User: What is the target, and where does the binder sit?

Reply: It is an integron protein from Gammaproteobacteria. The binder, a nanobody, is modelled against a patch of strands and adjoining loops. All structures and changes in binding here are computed, not measured.

User: The target sequence is: MKLKISLFTLLLSISTLSEAAFNCTVGLSRILVYGNGSVNVLHQGRNDFTVICSLNEARQGVSITTCAMWTSMLQNIKKEGNKAIFYYPGSGTCAALPTYGNTPAPVYIGVV

The starting nanobody is: QVQLQESGGGLVQAGGSLRLSCTTSGFTSGTGTDSWFRQAPGEEREFVGAIDELTGDTDYADSVKGRFTISRDNAKNTFYLQMNSLKTEDTAVYYCAKVELRGGYSPGDYRSYWGQGTQVTVSS

Computed backbone of the complex, before any changes:
Amino acid sequence: MKLKISLFTLLLSISTLSEAAFNCTVGLSRILVYGNGSVNVLHQGRNDFTVICSLNEARQGVSITTCAMWTSMLQNIKKEGNKAIFYYPGSGTCAALPTYGNTPAPVYIGVV
Amino acid sequence: QVQLQESGGGLVQAGGSLRLSCTTSGFTSGTGTDSWFRQAPGEEREFVGAIDELTGDTDYADSVKGRFTISRDNAKNTFYLQMNSLKTEDTAVYYCAKVELRGGYSPGDYRSYWGQGTQVTVSS
Repeated sequence: MKLKISLFTLLLSISTLSEAAFNCTVGLSRILVYGNGSVNVLHQGRNDFTVICSLNEARQGVSITTCAMWTSMLQNIKKEGNKAIFYYPGSGTCAALPTYGNTPAPVYIGVV
Repeated sequence: QVQLQESGGGLVQAGGSLRLSCTTSGFTSGTGTDSWFRQAPGEEREFVGAIDELTGDTDYADSVKGRFTISRDNAKNTFYLQMNSLKTEDTAVYYCAKVELRGGYSPGDYRSYWGQGTQVTVSS
């Protein structure tokens, strides 16, 4: 009986450590929509591109409709010279985001 | 061969000015961004500012707005960081950086490039 209590306490401790998220609040240098539907964004926070979604198919739970709305929102943010918020699941930093197609989809994209 | 090389780093008193240069070669023109980053000891590399190669639009980190200016000279394949009203917290290794599209029709065809870094030391 003592071992089950200790294991339960350990599992609760592990679960509190596993939820991390981070954001990138950055200006936008480029927004590219490829003919295959990929949307690729160069933000100033990391000197590299990241794919955020696809306009032709759902990607990591981001629908094509959401992708169209994100793309439109980002174009306006860039035109106005504002910063965008990219909120990412998991641990990491804006500078350490994986390059291009290895990047997790943002949870949300916002204007600042 | 793609190359970036910083120059103009050095020791300067607080309140002073310094101009960094990044000379570039082997890049295609007009398709990327030119950026400056800095890294103080024990800290993560941080964004300082950028200029869009195509539009000339600039953006800066809040900590340097109004004091730092980025410009380009396309004839010399060089971009600059003019640093005015320098503070001791501006002490860092400064890196120039560039992103460029190289070739194909895929998002993975973009390339990121970094210079070797130049030390800027601001003394009180």

How do the trials work?

Reply: Each makes swaps in the parent sequence, the best nanobody so far, and only improvements carry forward. Numbering is sequential along each chain, without an antibody scheme.

User: Is p.Asp52Ile with p.Ser106Glu predicted to be favourable for binding?

Reply: No, highly unfavourable. Asp52 in CDR2 forms a salt bridge with target Arg30, which isoleucine cannot do, while Ser106 in CDR3 only grazes target Tyr34. The variant has no reliable pose, so blaming the lost charge pair is an inference.

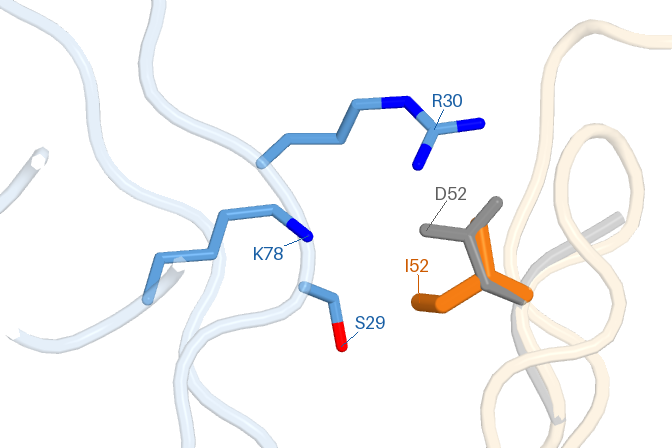
The p.Asp52Ile swap, overlaid on the parent pose, with the old side chain gray, the new orange, and target Ser29, Arg30 and Lys78 blue. In every panel, a dashed line is a polar contact in that particular model; the text counts only contacts that most of the models share.

User: Would p.Gly32Glu with p.Tyr105Glu tighten or loosen the modelled grip?

Reply: Loosen it. The backbone of Gly32 in CDR1 hydrogen-bonds to target Arg30, and Tyr105 in CDR3 brushes target Tyr34. The new contacts are uncertain, but replacing glycine may disturb that backbone bond.

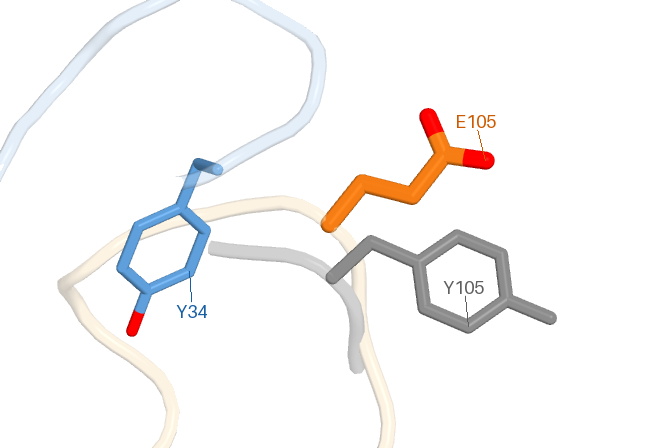
The p.Tyr105Glu swap beside target Tyr34.

User: Is the p.Val99Gln, p.Tyr105Pro variant predicted to bind more strongly or weakly than the parent sequence?

Reply: More weakly. Val99 in CDR3 rests against target Leu42, Asn47 and Phe49. No dependable pose emerges; polar glutamine may suit this largely hydrophobic patch poorly, or proline may distort the loop.

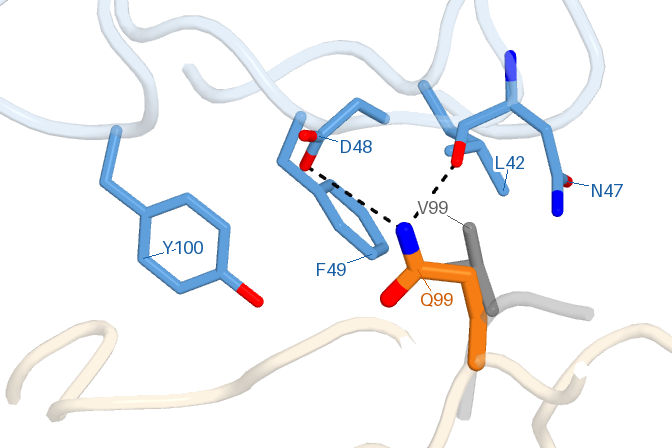
The p.Val99Gln swap near target Leu42, Asn47 and Phe49.

User: Weaker or stronger: the binder with p.Gly32Arg and p.Thr33Asn?

Reply: Weaker, as predicted. Its placement is unresolved, but arginine could bring a repelling charge near target Arg30, and asparagine lacks the methyl group that may help binder Thr33 nestle against target Leu42.

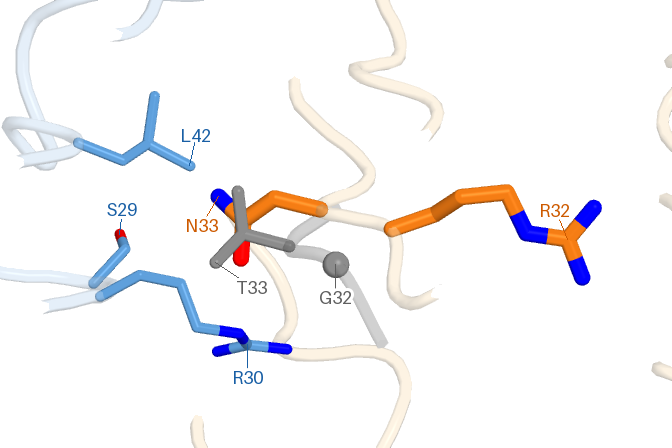
The p.Gly32Arg and p.Thr33Asn swaps with target Ser29, Arg30 and Leu42.

User: Would p.Asp52Lys with p.Gly108Leu help or hurt the predicted interaction?

Reply: Hurt. Lysine reverses the charge that pairs with target Arg30, and leucine adds bulk where CDR3 skims target Tyr100. Repulsion is plausible, though there is no trustworthy structure to confirm it.

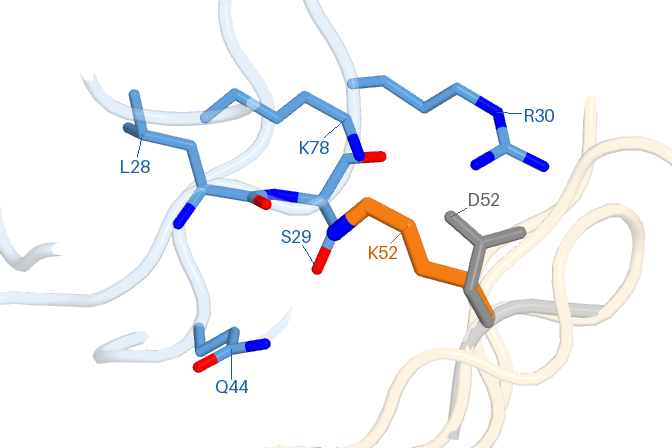
The p.Asp52Lys swap, overlaid on the parent pose, near target Arg30, Gln44 and Lys78.

User: Is p.Gly30Trp with p.Pro107Tyr a favourable change?

Reply: No, it is computed to be unfavourable. Binder Gly30 in CDR1 has no steady contact, but Pro107 in CDR3 lies against target Tyr34, Asn40, Val51 and Tyr100. Tyrosine may be too large there, although its position is uncertain.

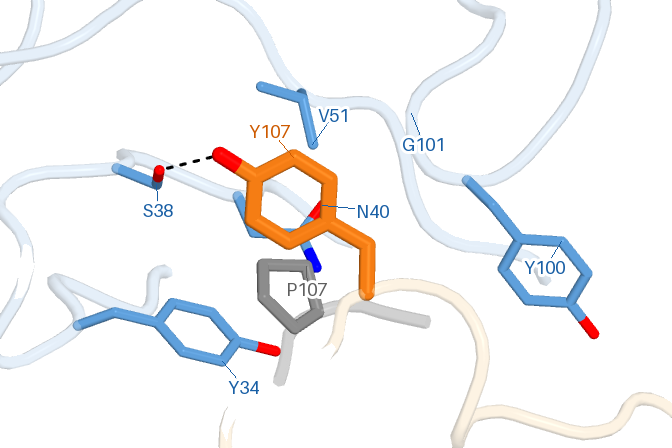
The p.Pro107Tyr swap among target Tyr34, Asn40, Val51 and Tyr100.

User: Would p.Val99Trp with p.Tyr110Trp tighten or loosen the grip?

Reply: Loosen it, in the model. Both CDR3 residues touch target Phe49, and Tyr110 also meets target Leu32. The variant cannot be placed with confidence; two tryptophans may overfill this patch.

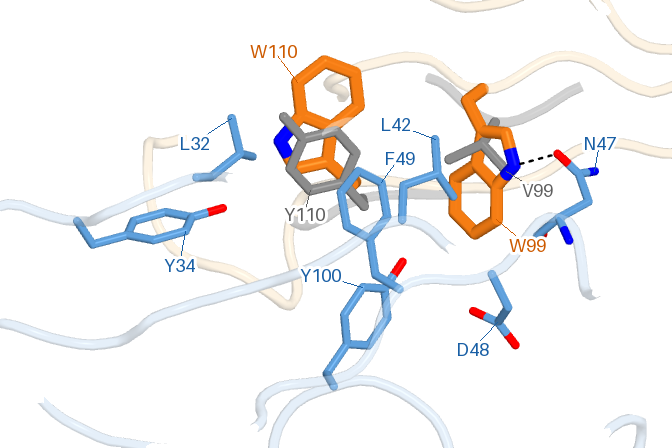
The p.Val99Trp and p.Tyr110Trp swaps near target Leu32, Leu42 and Phe49.

User: Is the p.Tyr110Phe variant a stronger or weaker binder than the parent sequence?

Reply: Stronger by prediction, so it carries forward. The ring still lies against target Leu32 and Phe49, and Phe110 adds packing and a backbone hydrogen bond with target Tyr100. Hydrogen bonds also appear from the binder's Pro107 backbone to target Asn40 and from binder Ser112 to target Asn47. Dropping the hydroxyl probably lets the ring settle better among hydrophobic neighbours.

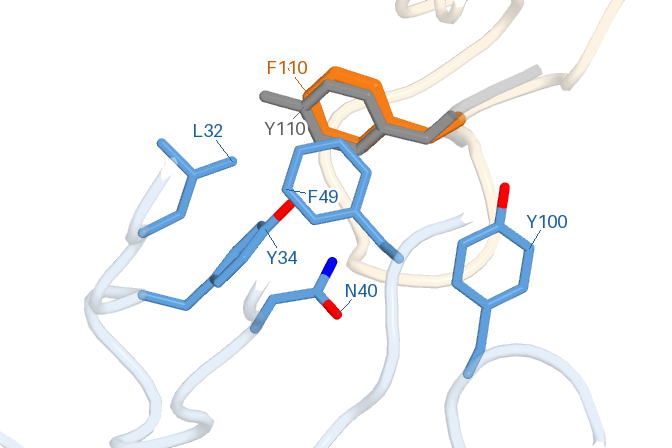
The p.Tyr110Phe swap with target Leu32, Phe49 and Tyr100.

User: Weaker or stronger: the binder with p.Gly32Tyr and p.Ala97Met?

Reply: Predicted weaker. Both swaps enlarge tiny residues: Gly32, bonded to target Arg30, and Ala97 in CDR3, touching target Asn47. Without a settled pose, crowding remains a guess.

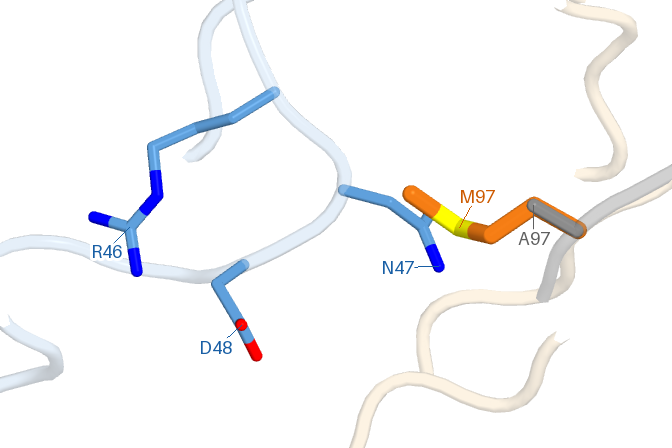
The p.Ala97Met swap, overlaid on the parent pose, beside target Arg46, Asn47 and Asp48.

User: Would p.Thr33Val with p.Tyr105Phe help or hurt?

Reply: They are expected to help, and both join the parent sequence. Thr33 only grazes target Ser29, Arg30 and Leu42 in the outgoing parent, whereas valine, similarly shaped but nonpolar, sits against that leucine. Binder residue 105 still just brushes target Tyr34, and binder Glu44 loses contact with target Thr93. Better hydrophobic packing may explain the gain, but neither swap is tested alone.

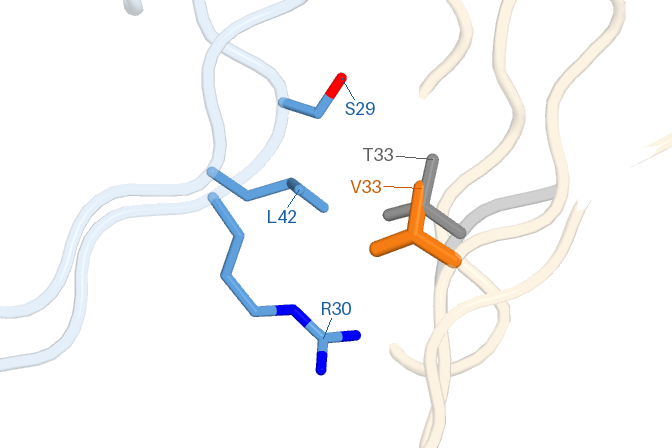
The p.Thr33Val swap near target Ser29, Arg30 and Leu42.

User: Is p.Ser106Tyr with p.Ser112Leu favourable for predicted binding?

Reply: No, strongly unfavourable. Ser112 in CDR3 hydrogen-bonds to target Asn47, including its backbone, and touches target Asp48. Leucine has no hydroxyl for such bonds, while Tyr106 adds bulk near target Tyr34. The new arrangement is unresolved, so either could contribute.

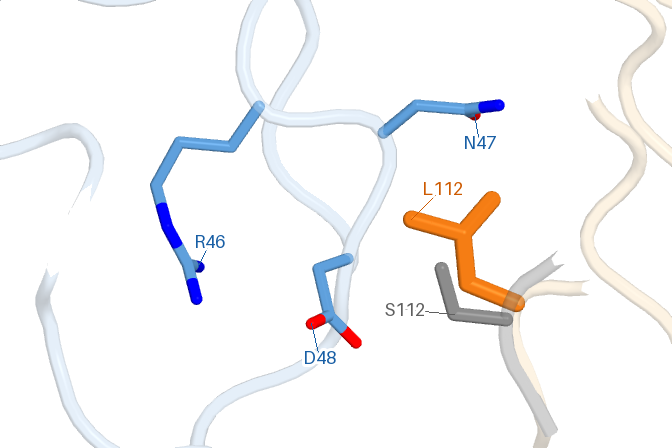
The p.Ser112Leu swap beside target Arg46, Asn47 and Asp48.

User: Would p.Glu53His with p.Ala97Thr tighten or loosen the computed grip?

Reply: Loosen it greatly. In CDR2, His53 loses glutamate's faint contact with target Arg30. Thr97 hydrogen-bonds to target Asn47, which alanine simply touches, but binder Lys98 and Ser112 lose their bonds to that asparagine. Fresh contacts with target Ser29, Tyr34 and Asp48 apparently cannot compensate. A new hydrogen bond may come at the expense of an existing network.

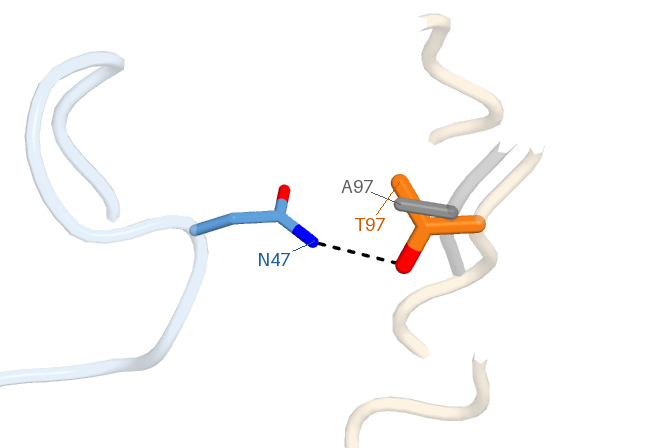
The p.Ala97Thr swap with target Asn47.

User: Is the p.Pro107Ala, p.Arg111Leu variant stronger or weaker than the parent sequence?

Reply: Stronger in the model, and both swaps are kept. Ala107 gives up proline's backbone bond to target Asn40 and scarcely reaches target Tyr34, while binder Val99 leaves target Phe49. However, binder Asp109 now hydrogen-bonds to target Tyr34 and leans on target Tyr100. Binder residue 111 has no steady contact either way. CDR3 may be rearranging usefully, through either swap or both.

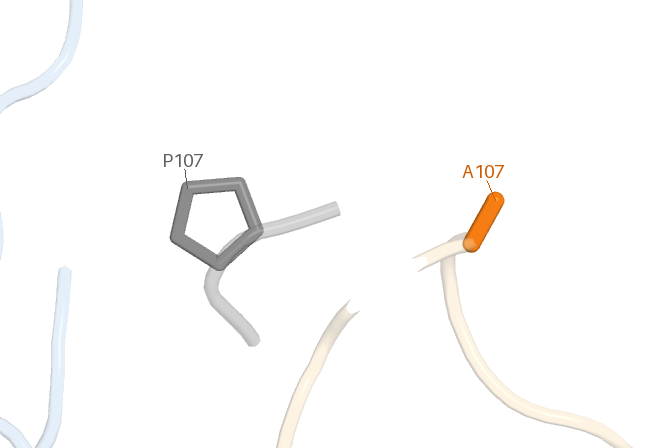
The p.Pro107Ala swap, with the old binder overlaid on the new pose and no target residue near enough to draw.

User: Weaker or stronger: the binder with p.Gly32Asp and p.Asp52Gly?

Reply: Far weaker, by prediction. Both original residues hold target Arg30, and glycine cannot keep the salt bridge. No convincing pose emerges, but an aspartate in CDR1 seems no substitute for the one in CDR2.

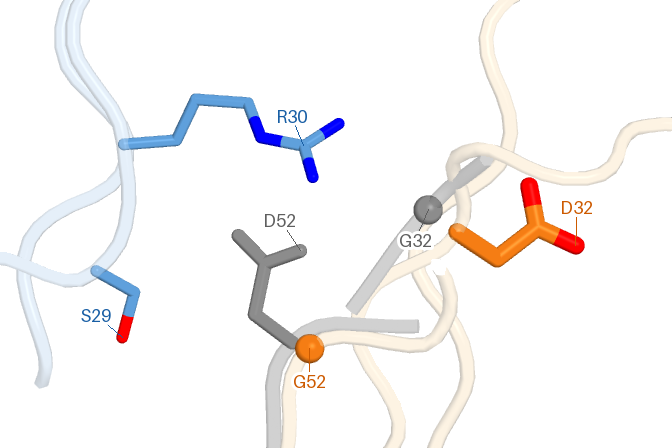
The p.Gly32Asp and p.Asp52Gly swaps, overlaid on the parent pose, near target Ser29 and Arg30.

User: Would p.Thr31Ile with p.Leu54Phe help or hurt the modelled interaction?

Reply: Hurt it badly. Ile31 in CDR1 keeps the backbone bond to target Arg30, while Phe54 in CDR2 loses leucine's light touch there. Binder Val99 regains target Phe49, but binder Asp109 parts from target Tyr34 and Tyr100. These contacts do not clearly explain so large a drop.

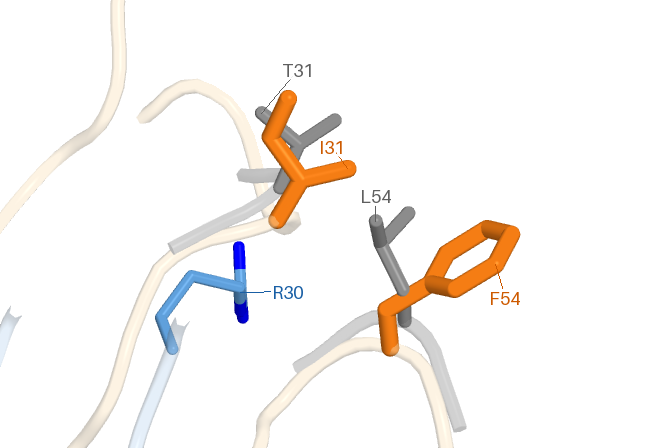
The p.Thr31Ile and p.Leu54Phe swaps with target Arg30.

User: Is p.Leu54Lys with p.Ser112Asn a favourable change?

Reply: No, the prediction is very unfavourable. Asn112 still bonds to the backbone of target Asn47 but loses serine's other bond to it and the contact with target Asp48. Lys54 loses the slight contact with target Arg30, and binder Asp109 again leaves target Tyr34 and Tyr100. Asparagine may be too long to replace serine, though the lysine could also matter.

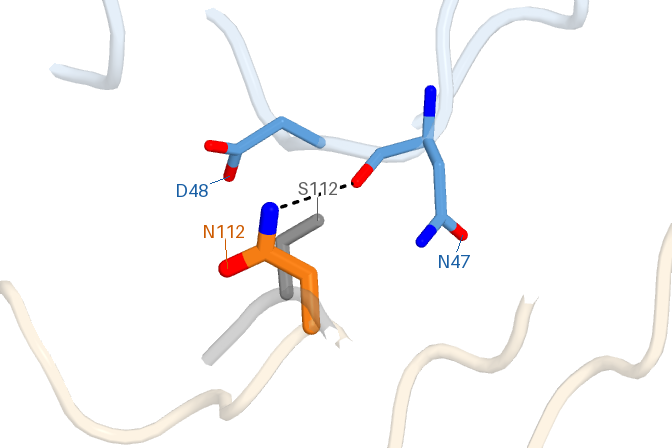
The p.Ser112Asn swap beside target Asn47 and Asp48.

User: Would p.Thr31Asn with p.Phe105Arg tighten or loosen the predicted grip?

Reply: Neither, likely, so the parent sequence stays. Asn31 hydrogen-bonds to target Arg30 in place of threonine's backbone bond, and binder residue 105 has no steady contact before or after. Binder Asp109 loses its bond to target Tyr34, suggesting that this bond alone is not decisive.

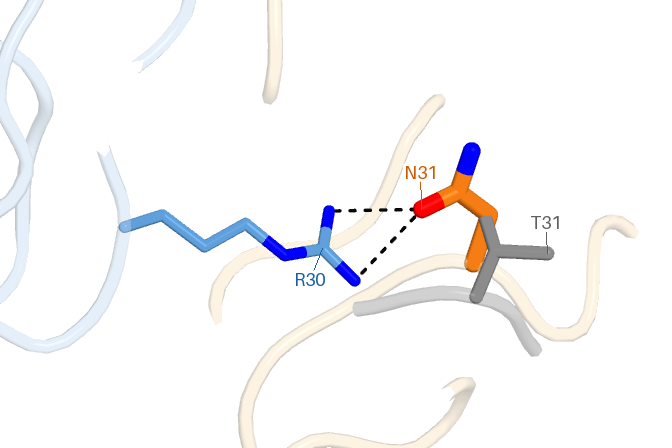
The p.Thr31Asn swap with target Arg30.

User: Which design is best overall?

Reply: The one carrying p.Thr33Val, p.Tyr105Phe, p.Pro107Ala, p.Tyr110Phe and p.Arg111Leu. It is predicted to bind far better than the start, with a confidently modelled interface.

Its sequence is: QVQLQESGGGLVQAGGSLRLSCTTSGFTSGTGVDSWFRQAPGEEREFVGAIDELTGDTDYADSVKGRFTISRDNAKNTFYLQMNSLKTEDTAVYYCAKVELRGGFSAGDFLSYWGQGTQVTVSS

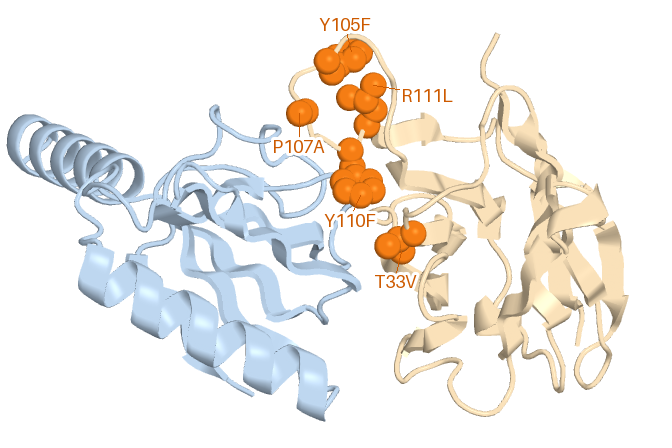
The whole final complex, with the target pale blue, the binder pale orange, and side chains that differ from the start as orange spheres.

User: What does this target want from a binder?

Reply: The predictions favour hydrophobic packing flanked by polar anchors. Binder Phe110 supplies a nonpolar ring for target Leu32, Phe49 and Tyr100, while compact Val33 and Val99 cover target Leu42.

Target Arg30 takes a salt bridge from binder Asp52 and backbone bonds from Thr31 and Gly32. Target Asn47 is held by the binder's small, polar Ser112 and the backbones of Lys98 and Tyr113, with Phe37, Ala97 and Trp114 packed alongside. Further support comes from binder Gly108 and Asp109 at target Tyr34, binder Phe47 and Asp59 at target Gln44, and binder Asp62 at target Lys83.

In the binder, the predictions argue against removing the charge at 52, enlarging 32, 97, 99 or 112, or replacing Leu54 despite its slight contact. Those cautions rest on paired swaps; only the preference for phenylalanine over tyrosine at 110 is isolated.